# Reading an antibody interface on an LprI domain protein

The target is a lysozyme inhibitor LprI N-terminal domain-containing protein from Rhodobacterales, possibly just one domain of it. The site is mostly helical, with a short connecting loop, and mixes charged and nonpolar side chains.

Target sequence: MAKLHHTLGTLCAALIWIAALSAPASGLPAAKRDLAYVFADCAGRMSAMMEFQWMFDGAASERTDVTITRFDVLIDATAGPEQTGRELLNWRIEAKMAQSRLLNLATFGQDERLRRQAARAAAQYVAHCEALLLG

Starting antibody Fv: VH: QVQLQQSGAELARPGASVKLSCKASGYTSRDYFSSWVKQRTGQGLEWIGENEPFNTSPYHNEKFRGKATLTADKSSSTAYVQLSSLTSEDSAVYFCARFDYHENTTYWGQGTLVTVSA VL: DVLMTQTPLSLPVSLGDQASISCRSSQSLVSRSGNTYLEWYLQKPGQSPKLLIYKVSNRVSGVPDRFSGSGSGTDFTLKISRVEAEDLGVYYCFQSSYPPYTFGGGTKLEIK

Co-folded model of the target and the binder:
Amino acid sequence: MAKLHHTLGTLCAALIWIAALSAPASGLPAAKRDLAYVFADCAGRMSAMMEFQWMFDGAASERTDVTITRFDVLIDATAGPEQTGRELLNWRIEAKMAQSRLLNLATFGQDERLRRQAARAAAQYVAHCEALLLG
Amino acid sequence: QVQLQQSGAELARPGASVKLSCKASGYTSRDYFSSWVKQRTGQGLEWIGENEPFNTSPYHNEKFRGKATLTADKSSSTAYVQLSSLTSEDSAVYFCARFDYHENTTYWGQGTLVTVSA
Amino acid sequence: DVLMTQTPLSLPVSLGDQASISCRSSQSLVSRSGNTYLEWYLQKPGQSPKLLIYKVSNRVSGVPDRFSGSGSGTDFTLKISRVEAEDLGVYYCFQSSYPPYTFGGGTKLEIK
């Protein structure tokens, strides 16, 4: 009883928490939980990472490109008929721009505290997205 | 800037197939869709379908199911449409378009004229 | 399929006039995420279409501010505040909210 309640509560909270962290600023709550939108968000954030890495570490950029391709396959596998490719791409682009803002703040921001916070947030999104691929 | 260069005009007989190409040059982003659009002489625009270079399941307008097959080659940044079982109704200009949501714009090829005559 | 109805089919103007083109869809173009993927294109004779407006009201970079888009749901309008010679041609609305994606029938903007 208590073990089952804790496990179910933890999974639900993690899923909601993950969706909320991954979603574009304008997303609907239900859309934030759909796997196709979660994977599109990750494809977008990893695309920002890849472009940022290209400036500093081409090998890392190439590995990130492979990760993006894996998300593209997952998007295709989970998208329903109401989740058009254009809507998913728009979702992906919104996430990419959000991640780019974090990376720019982490690198070029003037306030050291905000730079560290942005760097931590950017890394958390990347870690979350990479964890989705370990299943 | 992305520029789209389409293959040359096609003259074909009824029942044949043609494969049209659309090659992108310039800086390439992976955040786009590649679309094909048909325009018969003096007529409006008709969307055939789309794919992205990383997507293995392109979408086709149901009207063109079995008529048009969309493929792409990421390494050469080239999109293709194959038109099969040609009839005179397939005579048109075929445009490729690239919807680049990162730049919030659409790039268009110059169009390829396909003429089907007996 | 979503039907896109443009009016008028032909719009004769004098240079400097205001022009207004209507596009009506057979169903709401609001997608599941709340976005409205309604675009406006201009095709000049012998040329490929050119995107002017995306997501109802956003001008593509480089498009003059005399072009404006508005509307919601099923009713959309493109306005040109002062028509110039370079604005002449056929205007199409296009929806990509629901497959199959569909163009309007076109509106020819031409000199009186």
């Amino acid at each position: 009883m208590a073990k089952l309640h804790h496990t179910l509560g933890t999974l639900c909270a993690a899923l909601i928490w993950i969706a909320a962290l991954s979603a574009p600023a304008s997303g609907l709550p239900a859309a934030k939980r759909d796997l196709a939108y979660v994977f599109a968000d990750c494809a977008g954030r990893m695309s920002a990472m890849m472009e940022f890495q290209w400036m500093f570490d081409g090998a890392a950029s190439e590995r990130t490109d492979v990760t993006i391709t894996r998300f593209d396959v997952l998007i295709d596998a989970t998208a329903g008929p109401e989740q058009t490719g254009r809507e998913l791409l728009n979702w992906r682009i919104e996430a990419k721009m959000a991640q780019s803002r974090l990376l720019n703040l982490a690198t070029f921001g003037q306030d050291e505290r905000l730079r560290r916070q942005a760097a931590r947030a950017a890394a958390q999104y990347v870690a979350h997205c990479e964890a989705l691929l370990l299943g | 800037q992305v520029q789209l260069q389409q293959s040359g005009a096609e003259l074909a007989r009824p029942g044949a197939s043609v494969k049209l190409s659309c090659k992108a040059s310039g800086y390439t982003s992976r955040d786009y869709f590649s679309s094909w659009v048909k325009q018969r002489t003096g007529q409006g625009l008709e969307w055939i379908g789309e794919n992205e270079p990383f997507n293995t399941s392109p979408y086709h307008n149901e009207k063109f199911r079995g008529k048009a097959t969309l493929t792409a080659d990421k390494s050469s940044s080239t999109a293709y449409v194959q038109l099969s079982s040609l009839t005179s109704e397939d005579s048109a200009v075929y445009f490729c378009a690239r919807f680049d949501y990162h730049e919030n714009t659409t790039y268009w090829g110059q169009g390829t004229l396909v003429t089907v005559s007996a | 399929d979503v039907l896109m109805t443009q009016t008028p089919l032909s719009l004769p103007v004098s240079l400097g006039d205001q022009a207004s083109i209507s596009c009506r869809s057979s169903q709401s173009l609001v997608s599941r995420s709340g976005n409205t993927y309604l675009e406006w294109y201009l095709q000049k004779p012998g040329q490929s279409p050119k995107l002017l407006i995306y997501k109802v009201s956003n001008r593509v970079s480089g498009v003059p501010d005399r072009f404006s888009g508005s509307g919601s749901g099923t009713d959309f309008t493109l306005k040109i505040s002062r028509v110039e010679a370079e604005d002449l041609g056929v205007y199409y609305c296009f929806q990509s909210s629901y497959p199959p994606y569909t163009f309007g029938g076109g509106t020819k903007l031409e000199i009186k």

Every structure here is computed, and every verdict on binding is drawn from those models, not from measurement. Numbering runs sequentially along each chain, without an antibody numbering scheme. Antibody residues are marked heavy-chain or light-chain, and unmarked residues belong to the target.

## Around Asp76, Glu87 and Lys96

True or false: would heavy-chain p.Asn55Arg, in CDR-H2, outperform the starting design? Prediction: true, and it is carried forward. The start has no reliable docked position, whereas the new arginine rests against Asp76. A long, positive side chain plausibly suits this acidic spot.

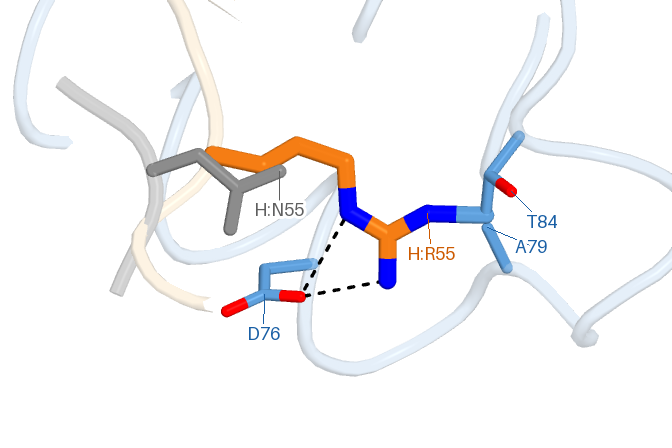
Heavy-chain p.Asn55Arg near Asp76, Ala79 and Thr84, with the old side chain gray, the new one orange and target residues blue. Each close-up shows one of several predicted models, with close polar atoms joined by dashes; the text goes by what most predictions agree on, which may be fewer bonds.

Is light-chain p.Ser33Ala/p.Glu39Pro, in CDR-L1, an improvement or a regression over the best design so far? Prediction: neither, so the pair is set aside. Alanine loses serine's side-chain hydrogen bond to Glu87 but keeps the backbone bond and the packing on Glu87 and Trp91. Proline gives up only a glancing contact with Arg86. A new bond from light-chain Tyr37 to Glu87 may compensate.

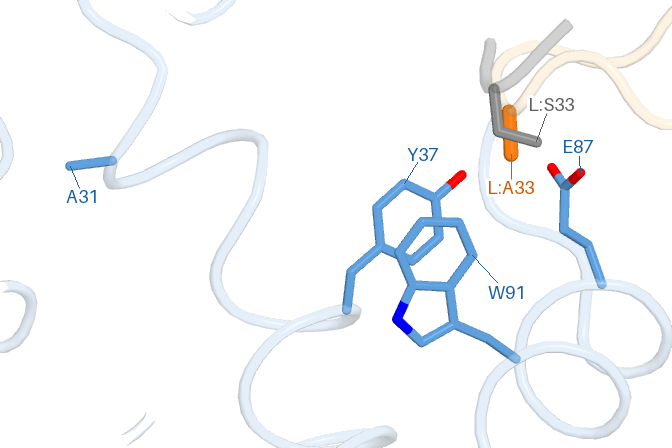
Light-chain p.Ser33Ala near Glu87 and Trp91.

Does heavy-chain p.His102Leu, in CDR-H3, damage binding? Prediction: it doesn't; binding is stable, and the step is not kept. Histidine lies against Lys96 and leucine against Met97, apparently an even trade.

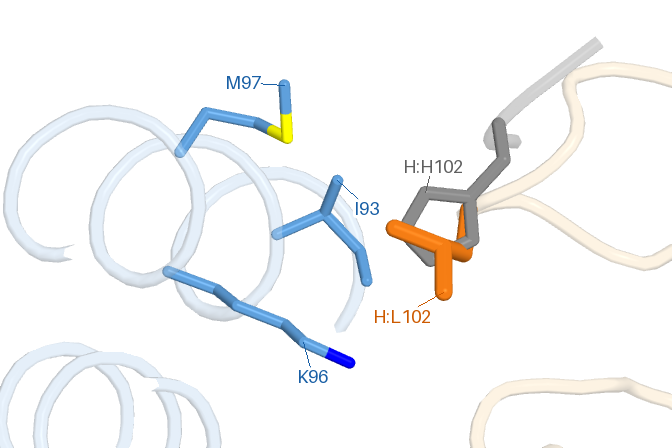
Heavy-chain p.His102Leu near Ile93, Lys96 and Met97.

What follows for target engagement from heavy-chain p.Asn104Gly with light-chain p.Tyr37Phe? Prediction: probably stronger engagement, and both are kept. The CDR-H3 position has no lasting target contact either way. In CDR-L1, the ring keeps Glu87 and, without its hydroxyl, also meets Asn90. Heavy-chain Arg30 gains a salt bridge to Asp72. Neither substitution can claim the credit alone.

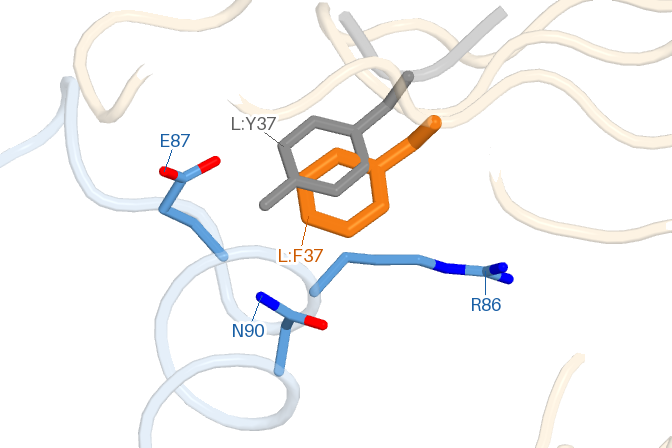
Light-chain p.Tyr37Phe near Arg86, Glu87 and Asn90.

## CDR-H2 and the helix beneath it

True or false: would heavy-chain p.Phe54Leu with light-chain p.Ser96Ile outperform the best design so far? Prediction: false, it would underperform, and the pair is dropped. The CDR-H2 phenylalanine spans Asp72, Ile75, Gly85, Leu88 and Leu89, while leucine no longer reaches Asp72 or Gly85. In CDR-L3, isoleucine touches Arg86 as serine does. Reduced coverage may be the cost, though this step cannot separate the two changes.

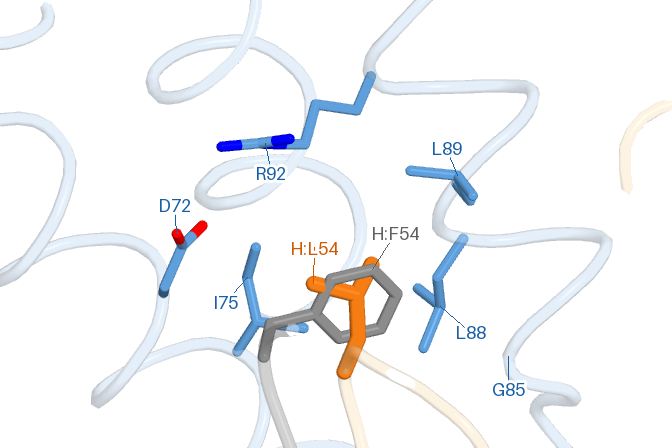
Heavy-chain p.Phe54Leu near Asp72, Ile75, Leu88 and Leu89.

Is heavy-chain p.Arg55Asn with light-chain p.Lys55Tyr an improvement or a regression? Prediction: a large regression, and both are discarded. Beforehand, the arginine hydrogen-bonds to the Gln83 backbone, and the CDR-L2 lysine bonds to Asn90 and forms a salt bridge with Glu94. Afterwards the antibody has no dependable placement. The opening step suggests that undoing the arginine contributes, but losing the lysine may matter too.

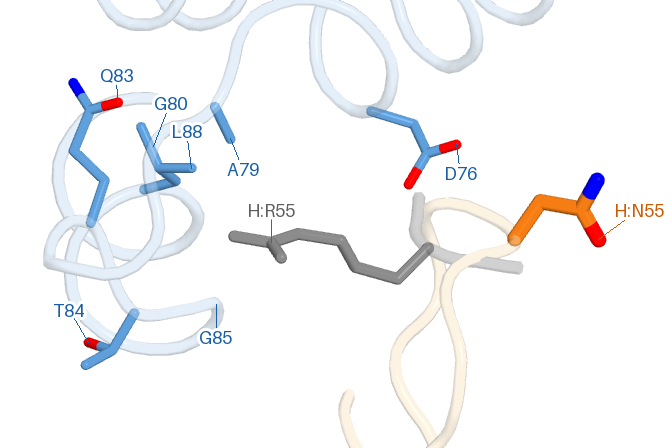
Heavy-chain p.Arg55Asn near Asp76, Gln83 and Leu88.

Does heavy-chain p.Glu52Leu, in CDR-H2, damage binding? Prediction: it doesn't; binding improves, and leucine stays. Glutamate hydrogen-bonds to the Gly85 backbone, whereas leucine simply packs on that residue. Heavy-chain Arg55 meanwhile exchanges its Gln83 bond for a salt bridge with Asp76. Burying a charge is costly, so a nonpolar side chain may fit here better even without the bond.

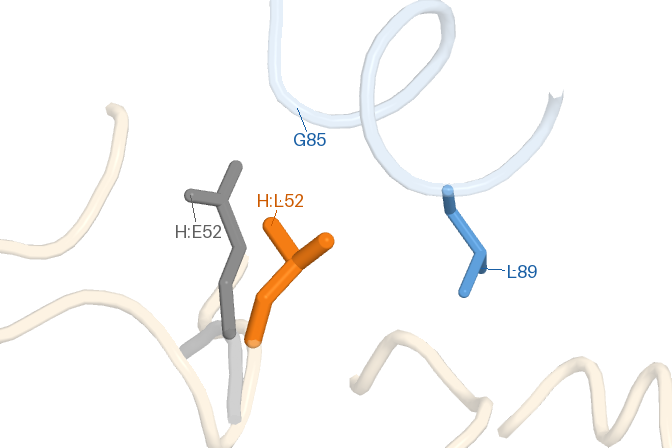
Heavy-chain p.Glu52Leu near Gly85 and Leu89.

## Aromatic side chains at the interface

How does engagement respond to heavy-chain p.Tyr32Lys with light-chain p.Asn35Arg? Prediction: it probably weakens, so neither is kept. The CDR-H1 tyrosine only brushes Leu89, and lysine finds no stable partner. In CDR-L1, arginine trades asparagine's hydrogen bond to Glu87 for a salt bridge with Glu94. Bonds to Arg86 and the Gln83 backbone disappear elsewhere, perhaps outweighing the new charge pair.

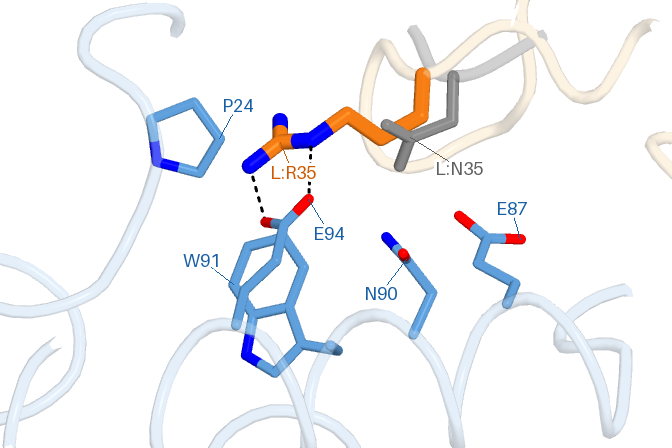
Light-chain p.Asn35Arg near Glu87, Asn90 and Glu94.

True or false: would light-chain p.Phe37Leu outperform the best design so far? Prediction: false, it would underperform, and phenylalanine remains. The ring covers Arg86, Glu87 and Asn90, but leucine reaches only Arg86. Neighboring light-chain bonds to Arg86 and Glu87 also vanish, suggesting that the broad ring helps seat this loop.

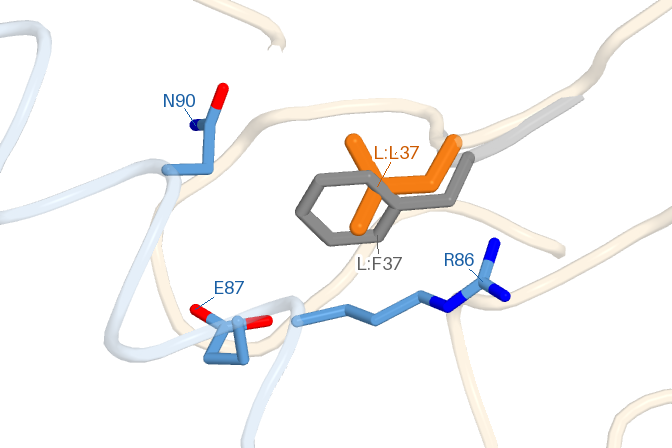
Light-chain p.Phe37Leu near Arg86, Glu87 and Asn90.

Is heavy-chain p.Phe54Leu on its own an improvement or a regression? Prediction: a regression, and it is dropped. Phenylalanine here packs against Asp72, Ile75, Leu88, Leu89 and Arg92, while leucine keeps only Asp72. With the substitution isolated, the likely lesson is that this patch needs a large, flat surface as well as hydrophobicity.

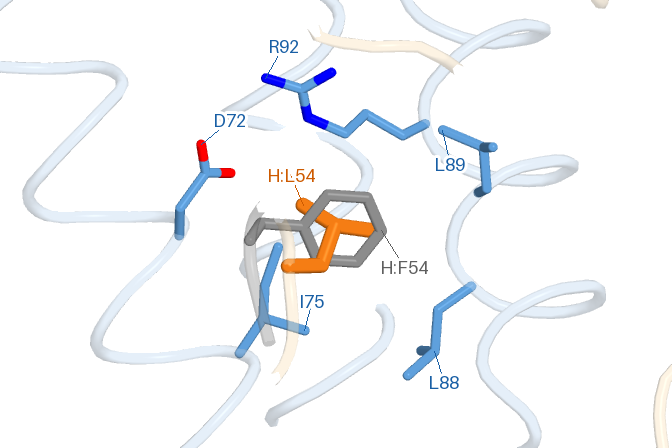
Heavy-chain p.Phe54Leu near Asp72, Ile75, Leu88, Leu89 and Arg92.

Does heavy-chain p.Tyr101Phe, in CDR-H3, damage binding? Prediction: it does; binding suffers, so tyrosine stays. Both rings lie on Leu89 and Ile93, and the hydroxyl has no evident bond to lose. Heavy-chain Tyr59 releases the Gln83 backbone, but the local contacts do not explain the result.

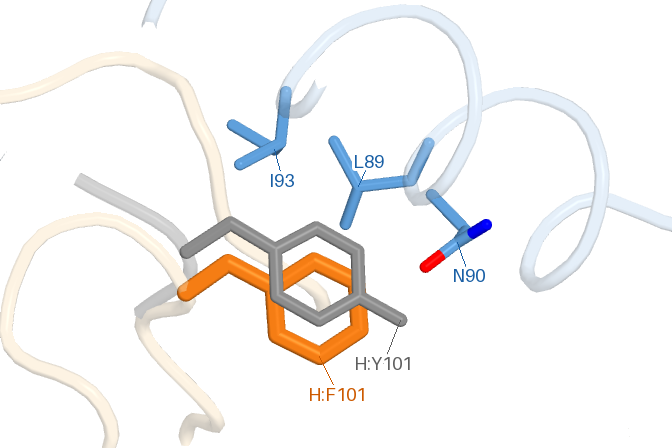
Heavy-chain p.Tyr101Phe near Leu89, Asn90 and Ile93.

## The CDR3 loops and the Arg86–Glu87 region

What is the consequence of heavy-chain p.His102Leu with light-chain p.Pro99Leu? Prediction: probably stronger engagement, and both go forward. Histidine only grazes Glu51 and Lys96, whereas leucine settles against Lys96. The CDR-L3 position keeps its Thr84 contact, and heavy-chain Leu52 gains Leu89, although heavy-chain Arg30 loses Asp72. Better nonpolar packing may be responsible. The heavy-chain substitution tied earlier, but in a different background, so the credit remains unassigned.

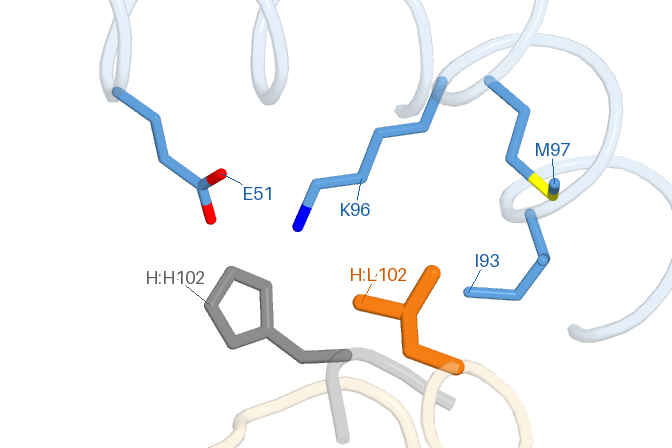
Heavy-chain p.His102Leu near Glu51, Lys96 and Met97.

True or false: would light-chain p.Asn35Leu outperform the best design so far? Prediction: false, the two would tie, and asparagine is retained. Leucine replaces the Glu87 hydrogen bond with packing on Asn90, and light-chain Lys55 loses its bridge to Glu94. That Glu87 bond therefore seems replaceable.

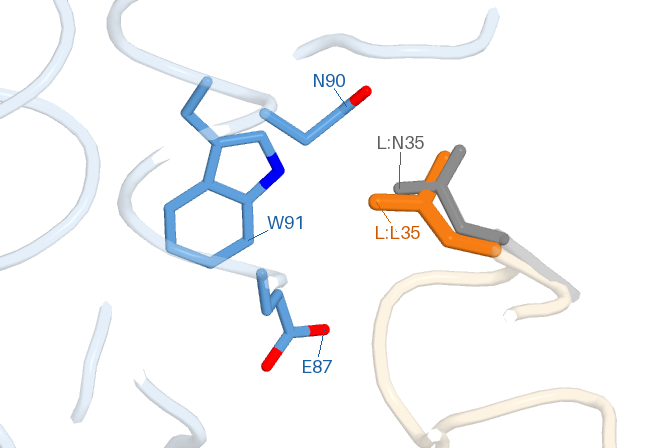
Light-chain p.Asn35Leu near Glu87, Asn90 and Trp91.

Is heavy-chain p.Phe99Leu, in CDR-H3, an improvement or a regression? Prediction: an improvement, and it is kept. Phenylalanine makes no consistent target contact, yet the smaller leucine packs on Leu89. Heavy-chain Arg30 regains Asp72 and heavy-chain Tyr101 bonds to Lys96, though light-chain Glu39 loses its bridge to Arg86. Less bulk may let the loop settle more closely.

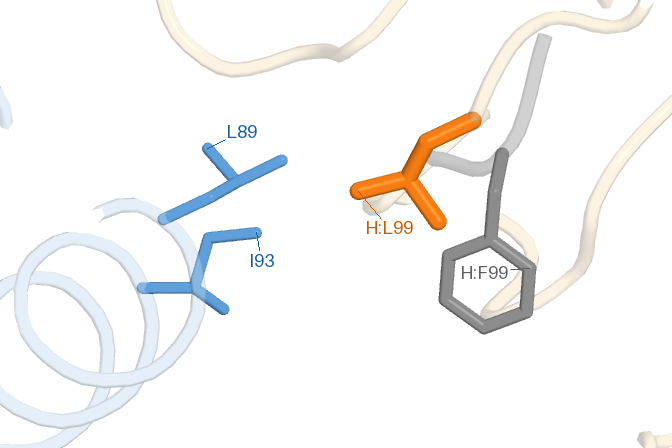
Heavy-chain p.Phe99Leu near Leu89 and Ile93, with the old binder laid onto the new pose.

Does heavy-chain p.Glu50Gln with light-chain p.Asn35Arg damage binding? Prediction: it does; binding suffers, and both are dropped. The CDR-H2 glutamate forms a salt bridge with Arg86, whereas neutral glutamine bonds to the Gly85 backbone instead. Heavy-chain Ser35 also loses Arg86, and the light-chain arginine again reaches Glu94 in place of Glu87. Depriving Arg86 of these partners is a plausible cost, but either substitution could be responsible.

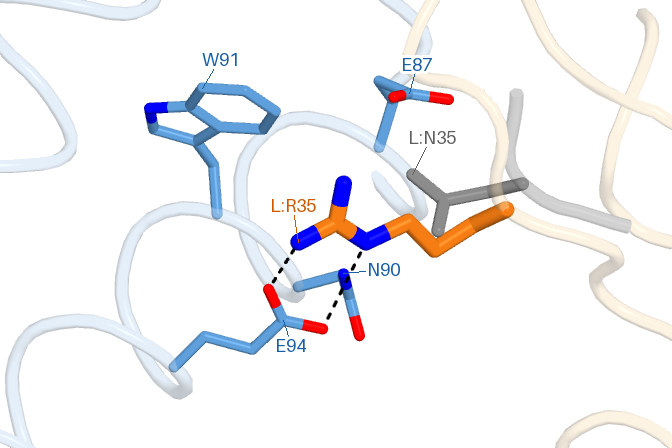
Light-chain p.Asn35Arg near Glu87, Asn90 and Glu94.

## The whole interface

The best design overall carries heavy-chain p.Glu52Leu/p.Asn55Arg/p.Phe99Leu/p.His102Leu/p.Asn104Gly and light-chain p.Tyr37Phe/p.Pro99Leu. It is predicted to bind far better than the start, with a confidently modelled interface.

Its sequence: VH: QVQLQQSGAELARPGASVKLSCKASGYTSRDYFSSWVKQRTGQGLEWIGENLPFRTSPYHNEKFRGKATLTADKSSSTAYVQLSSLTSEDSAVYFCARLDYLEGTTYWGQGTLVTVSA VL: DVLMTQTPLSLPVSLGDQASISCRSSQSLVSRSGNTFLEWYLQKPGQSPKLLIYKVSNRVSGVPDRFSGSGSGTDFTLKISRVEAEDLGVYYCFQSSYLPYTFGGGTKLEIK

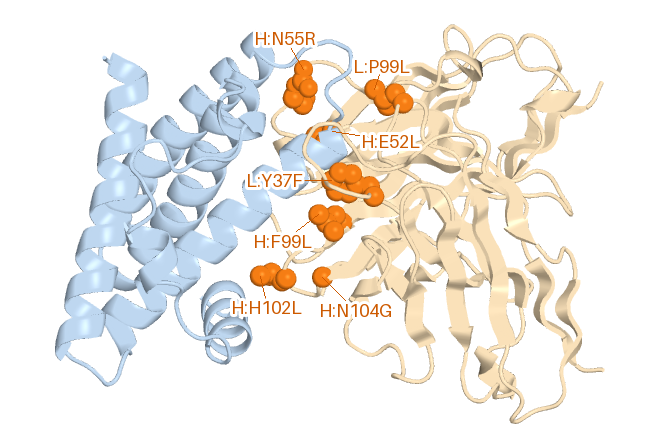
The whole final complex, with the target pale blue, the binder pale orange and the side chains that differ from the start as orange spheres.

What does this target want? The predictions favor a nonpolar center around Leu88, Leu89 and Ile93, covered by rings at heavy-chain 54 and 101 and leucines at heavy-chain 52 and 99. They also favor a ring at light-chain 37, over Glu87 and Asn90.

Around that center, the favored model matches charges. Heavy-chain Arg55 meets Asp76, heavy-chain Arg30 meets Asp65 and Asp72, and light-chain Lys55 meets Glu94. Heavy-chain Glu50 answers Arg86, while heavy-chain Asp31 answers Arg92 and Lys96. Small polar CDR-L1 side chains bond to Glu87, with some tolerance for change. Of these charged positions, only heavy-chain 55 is tested alone.

The predictions argue against shrinking heavy-chain Phe54 or light-chain Phe37 to leucine, removing the heavy-chain Tyr101 hydroxyl, or restoring glutamate at heavy-chain 52 or phenylalanine at heavy-chain 99. On the weaker evidence of paired substitutions, they also discourage arginine at light-chain 35 and removing the charge from heavy-chain 50 or light-chain 55.